Engineer: This site mixes acidic side chains, exposed backbone and scattered hydrophobic patches, so a binder has to cover greasy surface without stranding polar groups. The target is a Knr4/Smi1-like domain-containing protein from Vibrio, and the binder is a 92-residue minibinder.

Target sequence: MVELVYPEKEINISEYNEFERLFVRDLPLSFRKQYLRINGGMAGEEDLENGLWGLPIGGFESIKYGAVPIERLIEDIGDIVDHDEVLVFKKWEYVPFAHDQGGNIIFVSLKDSNYDQVCIYAMDGSNIHFTKYNFGSFIDKLYALR

Starting binder: GEPSKEELDKYAEKAKEKAKEILKDYSDFFSEDDLDRARVFYRYKKKTNSVSIKLFLMKPGKYWLKIEYEVDLSKGEPEFKLKYVRLKINKN

Predicted structure:
């Protein structure tokens, strides 16, 4: 299990269910498990310095609490389009749950075609990278290098 | 030593206040009100007893602005140093 520092206030099941209702469908069970355990947080200096994280992430976004929780971040991002301005994800069809050290958005798809697929939205060119991970395996990969 | 979460949040708010001066040079892209929605990333550095605070302002698909402050905790009062300002304009 990845060790995050400076998480936001814990959320309870009722708060999680309220958050989940904002989206077009139920969120992955692995996402629920992670966020009920720890609400966001940053990569620790030791983990980054020693290369102990298996993926190049900077931290996890929070639900409800914090300056820019996931639901506010979605409002700021809006619809995700590709480099040709073609709509790929409507608002609430994705969950931006983490960022890399450059601030790119790491999100999970809620679309039927690629449900639970982890993707990266590159902020510098509207590029979308579709990774081989789902949320659960993304978390497991982080943990595997400890 | 390592700050509490509450202290880090206070440093982040102070960094946002200082960043208002920076935004005068970027007024074509962002206003001071955008700082209320800045994404904040912070990391304590034990070796130097300092905190890196990164502020990200974004217009997704268009451009972003990164501002980094280093908060030196080694001298009693926190001392803020501007380390980095970078505007990136999307190529599309």
């Amino acid at each position: 299990m990845v060790e995050l520092v400076y998480p936001e206030k814990e959320i309870n099941i009722s708060e999680y269910n309220e958050f989940e209702r904002l989206f077009v469908r139920d969120l992955p069970l692995s996402f629920r498990k992670q966020y009920l355990r720890i609400n966001g947080g940053m990569a620790g200096e030791e983990d980054l310095e020693n290369g102990l994280w298996g993926l190049p992430i900077g931290g996890f976004e929070s639900i409800k609490y914090g300056a820019v929780p996931i639901e506010r971040l979605i409002e700021d991002i809006g619809d995700i389009v590709d480099h040709d301005e073609v709509l790929v994800f409507k608002k609430w069809e994705y969950v931006p749950f983490a960022h890399d050290q450059g601030g790119n958005i790491i999100f999970v798809s809620l679309k039927d075609s690629n449900y639970d697929q982890v993707c990266i939205y590159a902020m510098d060119g509207s590029n979308i990278h579709f990774t081989k991970y789902n949320f659960g395996s993304f978390i497991d990969k982080l943990y595997a290098l400890r | 030593g390592e700050p509490s979460k509450e202290e880090l949040d206070k440093y982040a708010e102070k960094a946002k206040e200082k960043a208002k001066e920076i935004l005068k040079d970027y007024s074509d892209f962002f206003s001071e009100d955008d700082l209320d929605r800045a994404r904040v990333f912070y990391r304590y550095k034990k070796k130097t007893n300092s905190v890196s605070i990164k502020l990200f302002l974004m217009k997704p698909g268009k451009y972003w602005l990164k501002i980094e402050y280093e908060v030196d905790l080694s001298k009693g009062e926190p001392e803020f140093k501007l380390k980095y300002v970078r505007l990136k304009i999307n190529k599309n």

Analyst: All structures and outcomes here are computed predictions, untested by experiment. Each variant is built on, and compared with, the best design so far, called the template.

Engineer: How would you characterise the impact of K16A on the bound state?

Analyst: It is predicted to be destabilised. Lys16, in the binder's first helix, only grazes target Ala67, and alanine makes no lasting contact. So faint a contact hardly explains the loss.

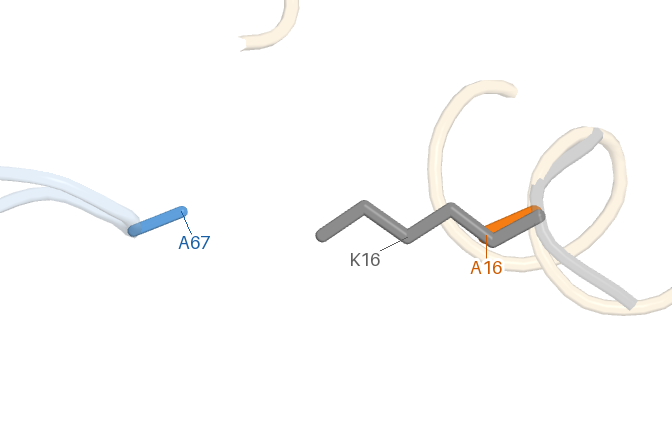
K16A near target Ala67, with the old side chain gray, the new one orange and target residues blue. The close-ups each come from a single predicted structure, whose polar contacts are dashed; the text follows the consensus of the predictions, so the two can differ.

Engineer: After L8T, does the binder attach better?

Analyst: No, less well in the model. Leu8, in the same helix, rests against target Tyr6, which threonine scarcely reaches. Despite new contacts elsewhere, that ring probably favors the larger hydrophobic neighbor.

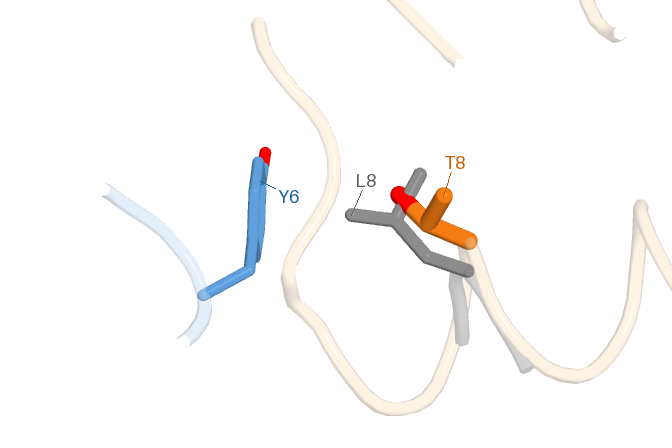
L8T beside target Tyr6.

Engineer: Tell me what F41L does to affinity.

Analyst: It lowers predicted affinity sharply. Phe41, on the binder's first strand, lies against target His99 and Gly103, while leucine meets Gly58 and Gln101 instead. Position 41 may need to engage His99 itself, since binder Arg39 picks up that residue without rescuing the variant.

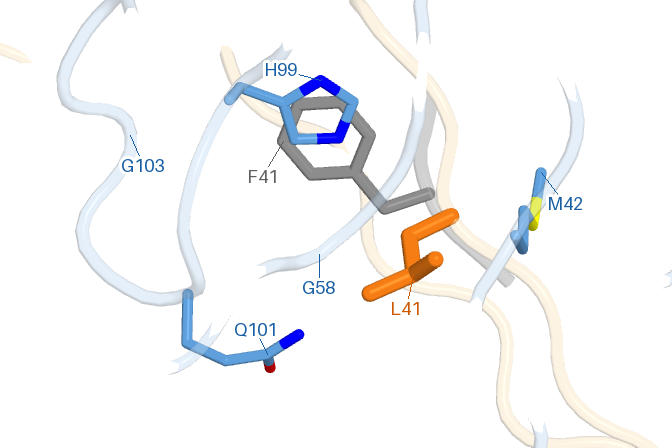
F41L with target Gly58, His99, Gln101 and Gly103.

Engineer: Do R43W, Y44R, F56R and K66T together reduce binding?

Analyst: Yes, the predicted loss is large, and the model cannot place the binder reliably. Among these strand residues, Arg43 had leaned on target Leu48 and Lys66 had hydrogen-bonded to the target's Gly102 backbone. No single mutation can be blamed.

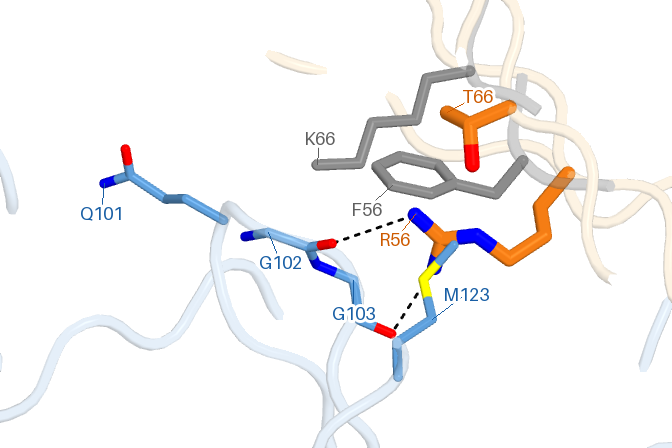
F56R and K66T with target Gln101, Gly102, Gly103 and Met123.

Engineer: Which direction does binding move with R37M?

Analyst: Far downward, by prediction. Arg37, in the binder's second helix, forms a salt bridge with target Asp76. Methionine still touches Asp76 and the target's Arg72 but has no charge, suggesting that the bridge outweighs any repulsion between the arginines.

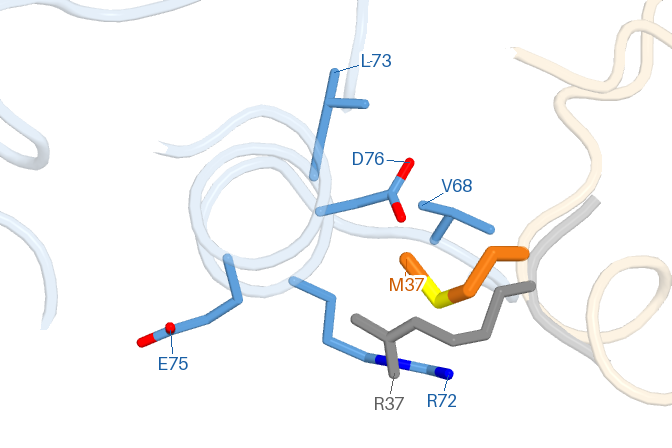
R37M with target Arg72, Leu73 and Asp76.

Engineer: What is the impact of P3M on the bound state?

Analyst: The modelled complex is destabilised. Pro3, in the binder's opening loop, only brushes target Tyr6. Methionine hydrogen-bonds to it through the backbone, but binder Glu2 loses its hold on that tyrosine, apparently a poor exchange.

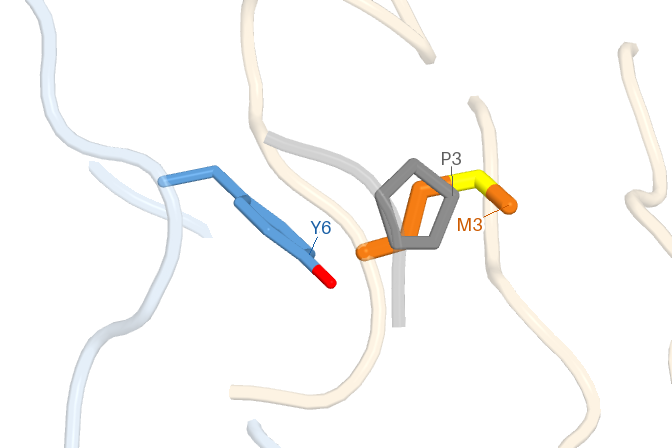
P3M beside target Tyr6.

Engineer: Does the binder attach better after Y42K?

Analyst: No, it is predicted to attach far less well, with no dependable placement. Tyr42, on the binder's first strand, sits against target Tyr6. A flexible, charged lysine is probably a poor substitute for that ring.

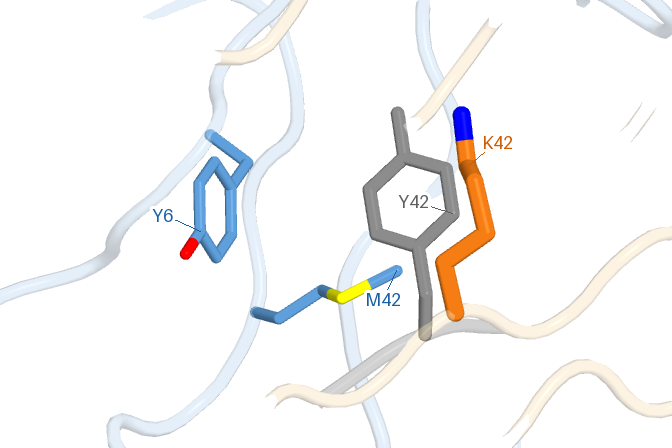
Y42K with target Tyr6 and Met42.

Engineer: Tell me what F41S does to affinity.

Analyst: It raises predicted affinity greatly. Serine gives up phenylalanine's contact with target Gly103 but stays against His99 and hydrogen-bonds to it. A small polar partner seems to suit the histidine, which leucine had abandoned. Binder Arg39 also trades its salt bridge with target Glu61 for contact with Leu73. This variant becomes the template.

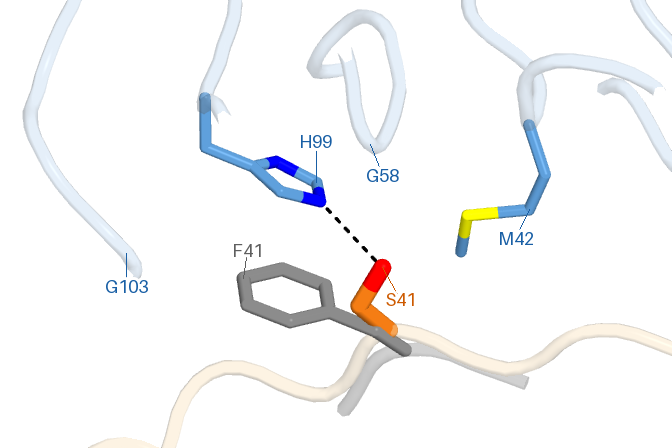
F41S with target Met42, Gly58, His99 and Gly103.

Engineer: Does W64F reduce binding?

Analyst: No, it increases predicted binding. Trp64, on the binder's third strand, touches target Gly102 and Met123 and hydrogen-bonds to the latter's backbone. Phenylalanine loses that bond and lies against Gly103 and Met123, where the smaller ring may fit better. The template now carries F41S and W64F.

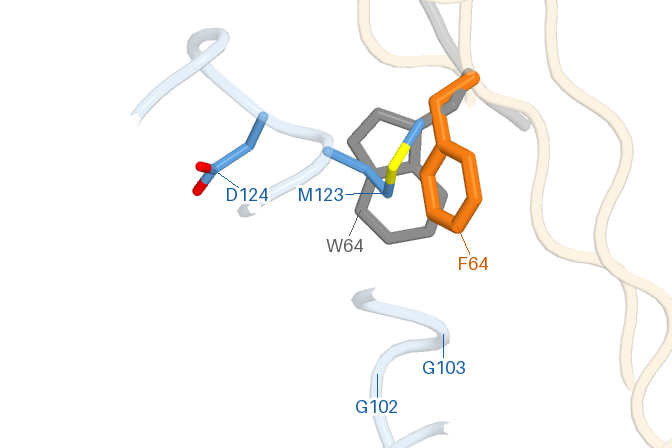
W64F with target Gly102, Gly103, Met123 and Asp124.

Engineer: Which way does binding move with R43V?

Analyst: Downward, in the prediction. Both side chains reach target Glu45 and Leu48 from the binder's first strand. Losing a positive charge near the glutamate might matter, but contacts also shift elsewhere, leaving the cause unclear.

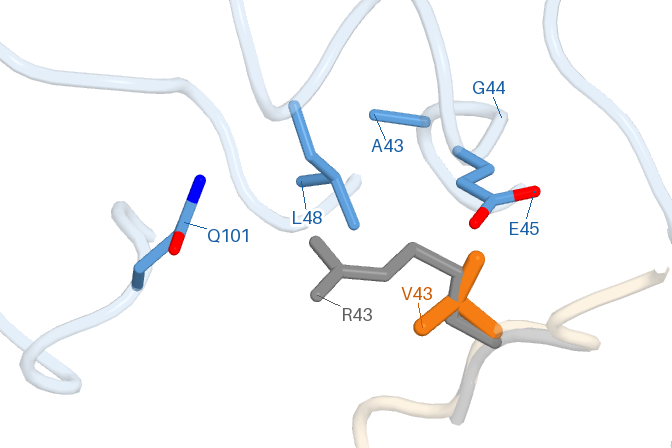
R43V with target Glu45, Leu48 and Gln101.

Engineer: How does R39A affect the bound state?

Analyst: It is predicted to be strongly destabilised, with no trustworthy arrangement of the complex. From the binder's first strand, Arg39 lies along target Leu73 and hydrogen-bonds to the Gly103 backbone. Alanine lacks both the reach and the donor groups, which probably accounts for the loss.

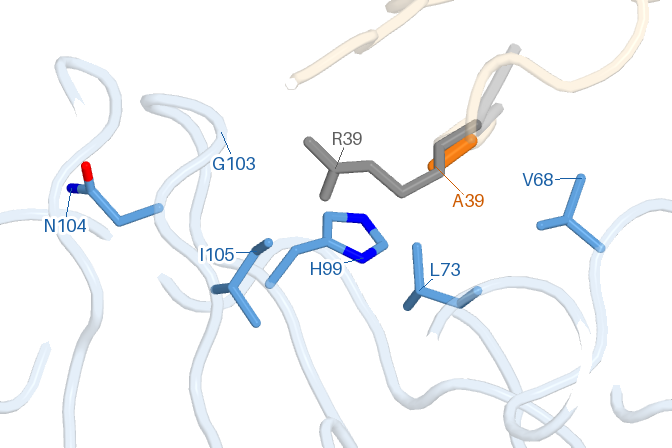
R39A with target Leu73, His99 and Gly103.

Engineer: With Y42K, R43Q, F56Y and F64I, does the binder attach better?

Analyst: No, far less well in the model, which finds no convincing placement. These strand positions had covered target Tyr6, Met42, Glu45, Leu48, Gly102, Gly103 and Met123. Y42K was damaging alone, so the others cannot be judged.

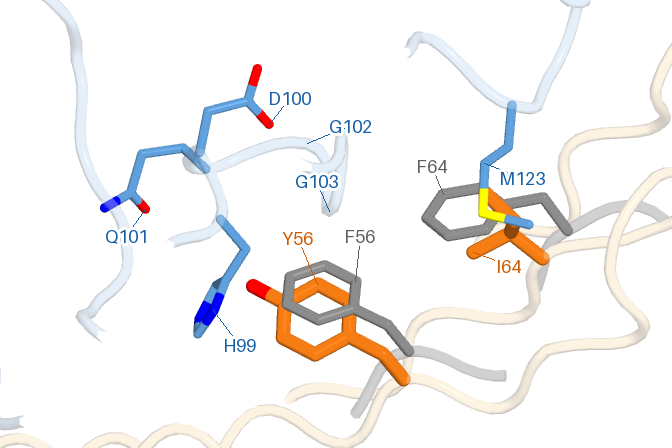
F56Y and F64I with target Gly102, Gly103 and Met123.

Engineer: Tell me what A38V, K54F, K88M and N90R do to affinity.

Analyst: They lower predicted affinity steeply. On the binder's second strand, phenylalanine forfeits Lys54's hydrogen bonds to target Gln101, a plausible but unisolated cause. Binder Arg90 gains a hydrogen bond to target Ser126, while the contacts at positions 38 and 88 change little.

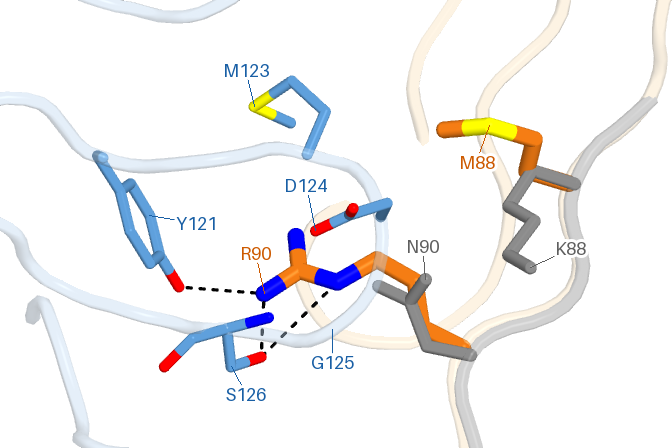
N90R and K88M with target Met123, Asp124 and Ser126.

Engineer: Do R37Y, Y44H, F56N and N90W reduce binding?

Analyst: Yes, heavily in the prediction, and the binder's position becomes uncertain. The variant removes binder Arg37's salt bridge to target Asp76 and the Phe56 ring from target Gly102 and Gly103. The R37M result makes the bridge a suspect, though blame cannot be assigned.

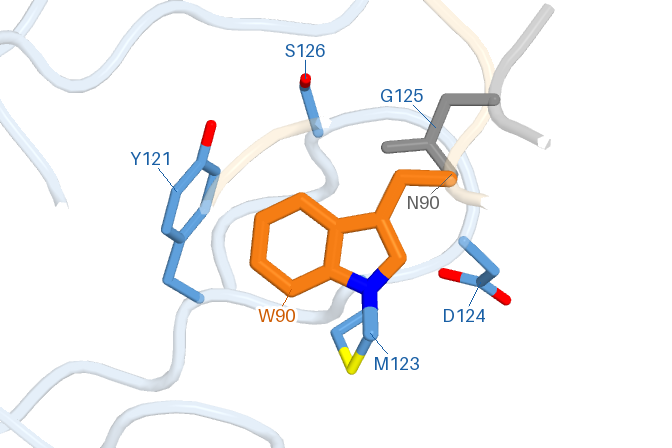
N90W with target Met123, Asp124, Gly125 and Ser126.

Engineer: Which direction does binding move with R43V, P60L, G61P and K88I?

Analyst: Upward, as modelled. In a binder loop, Leu60 extends proline's contact with target Ile77 to Tyr121 and Met123, while Pro61 meets target Val81 and hydrogen-bonds through its backbone to Ser126. Binder Val43 and Ile88 keep their predecessors' partners, and binder Arg86 gains a salt bridge with target Asp124. Fuller hydrophobic coverage may help, but no mutation earns individual credit, and R43V alone was unfavorable. All four enter the template.

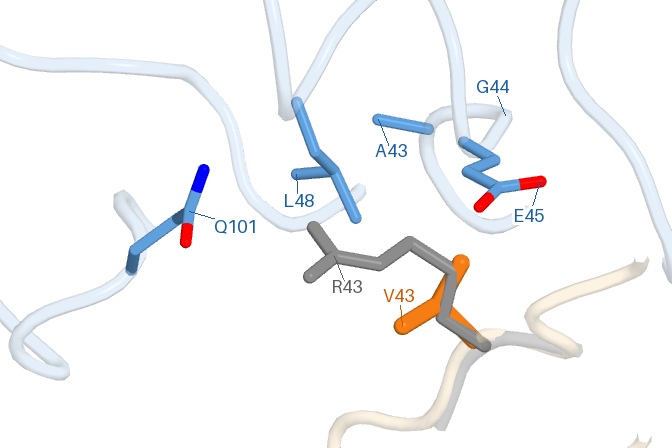
R43V with target Glu45, Leu48 and Gln101.

Engineer: How would you characterise the bound state with K18F?

Analyst: It is predicted to be essentially unaltered. Neither side chain keeps contact with the target from this spot in the first helix, and the template retains lysine.

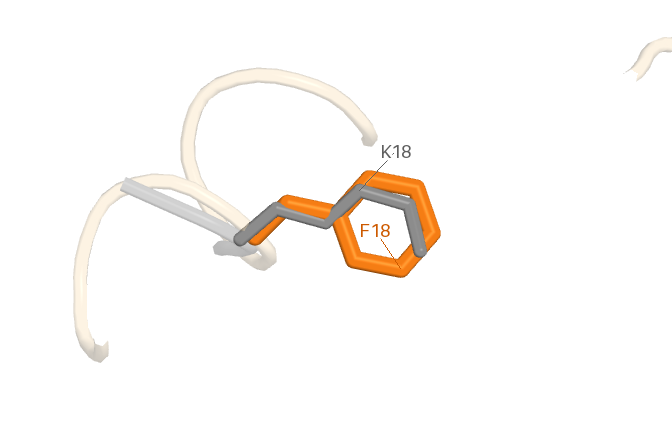
K18F, with no target residue close enough to draw.

Engineer: After D36E, does the binder attach better?

Analyst: No, about as before in the model. This second-helix position stays acidic and has no regular partner on the target, so the template keeps aspartate.

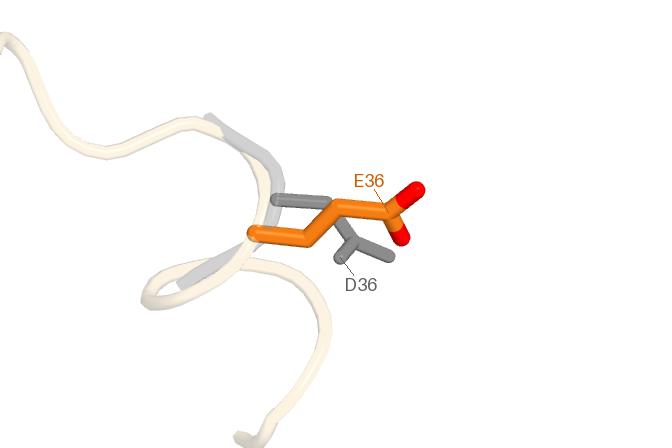
D36E, with no target residue near enough to show.

Engineer: Tell me what R37Y, V43Y, K66Q and N90M do to affinity.

Analyst: They lower predicted affinity greatly. Binder Tyr37 loses the salt bridge to target Asp76, and Met90 loses asparagine's hydrogen bonds to target Met123, Gly125 and Ser126. Binder Tyr43 keeps target Leu48 but not Glu45, while position 66 stays peripheral. The lost polar contacts are likely contributors, though their effects cannot be separated.

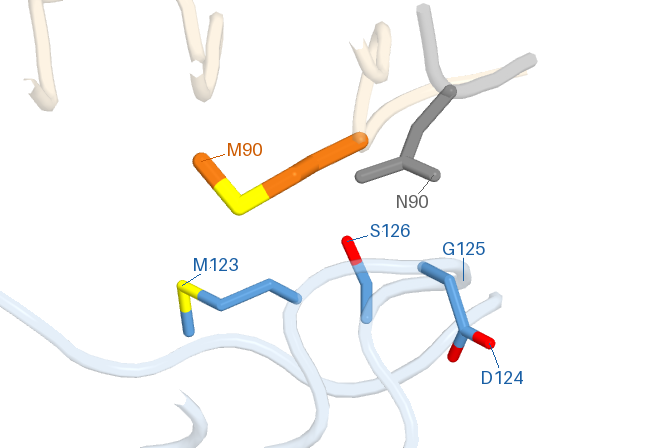
N90M with target Met123, Gly125 and Ser126.

Engineer: Which design comes out best overall?

Analyst: The one carrying F41S, R43V, P60L, G61P, W64F and K88I. It is predicted to bind far better than the starting binder, with a confidently modelled interface.

Final binder: GEPSKEELDKYAEKAKEKAKEILKDYSDFFSEDDLDRARVSYVYKKKTNSVSIKLFLMKLPKYFLKIEYEVDLSKGEPEFKLKYVRLIINKN

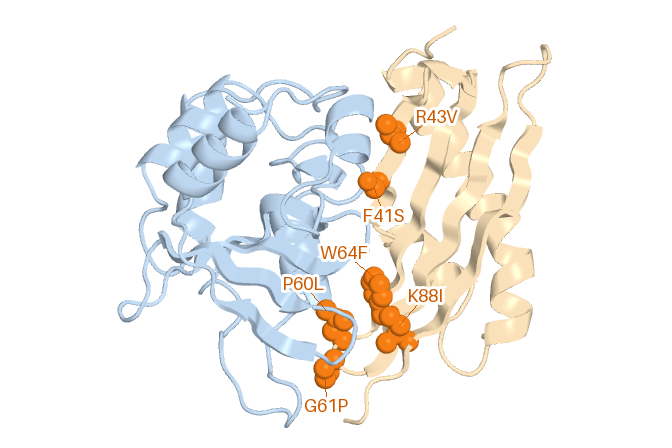
The final complex, with the target pale blue, the binder pale orange and side chains that differ from the start as orange spheres.

Engineer: What does this target want from a binder?

Analyst: The predictions favor a small hydrogen-bonding side chain at binder position 41 for target His99, and arginines at 37 and 39, the first for target Asp76 and the second for Leu73 and the Gly103 backbone. They favor Tyr42 and Leu8 around target Tyr6, and phenylalanine over tryptophan at 64, against target Gly103 and Met123.

Evidence from combined mutations is less certain. It supports Leu60 and Pro61 over the target's patch of Ile77, Val81, Tyr121 and Met123, and keeping binder Lys54, Phe56 and Asn90 against the target loops around Gly102 and Gly125.

The predictions argue against leucine at 41, lysine at 42, removing either arginine, or shrinking Leu8. They also favor keeping Pro3 and Lys16, although these make little direct contact with the target.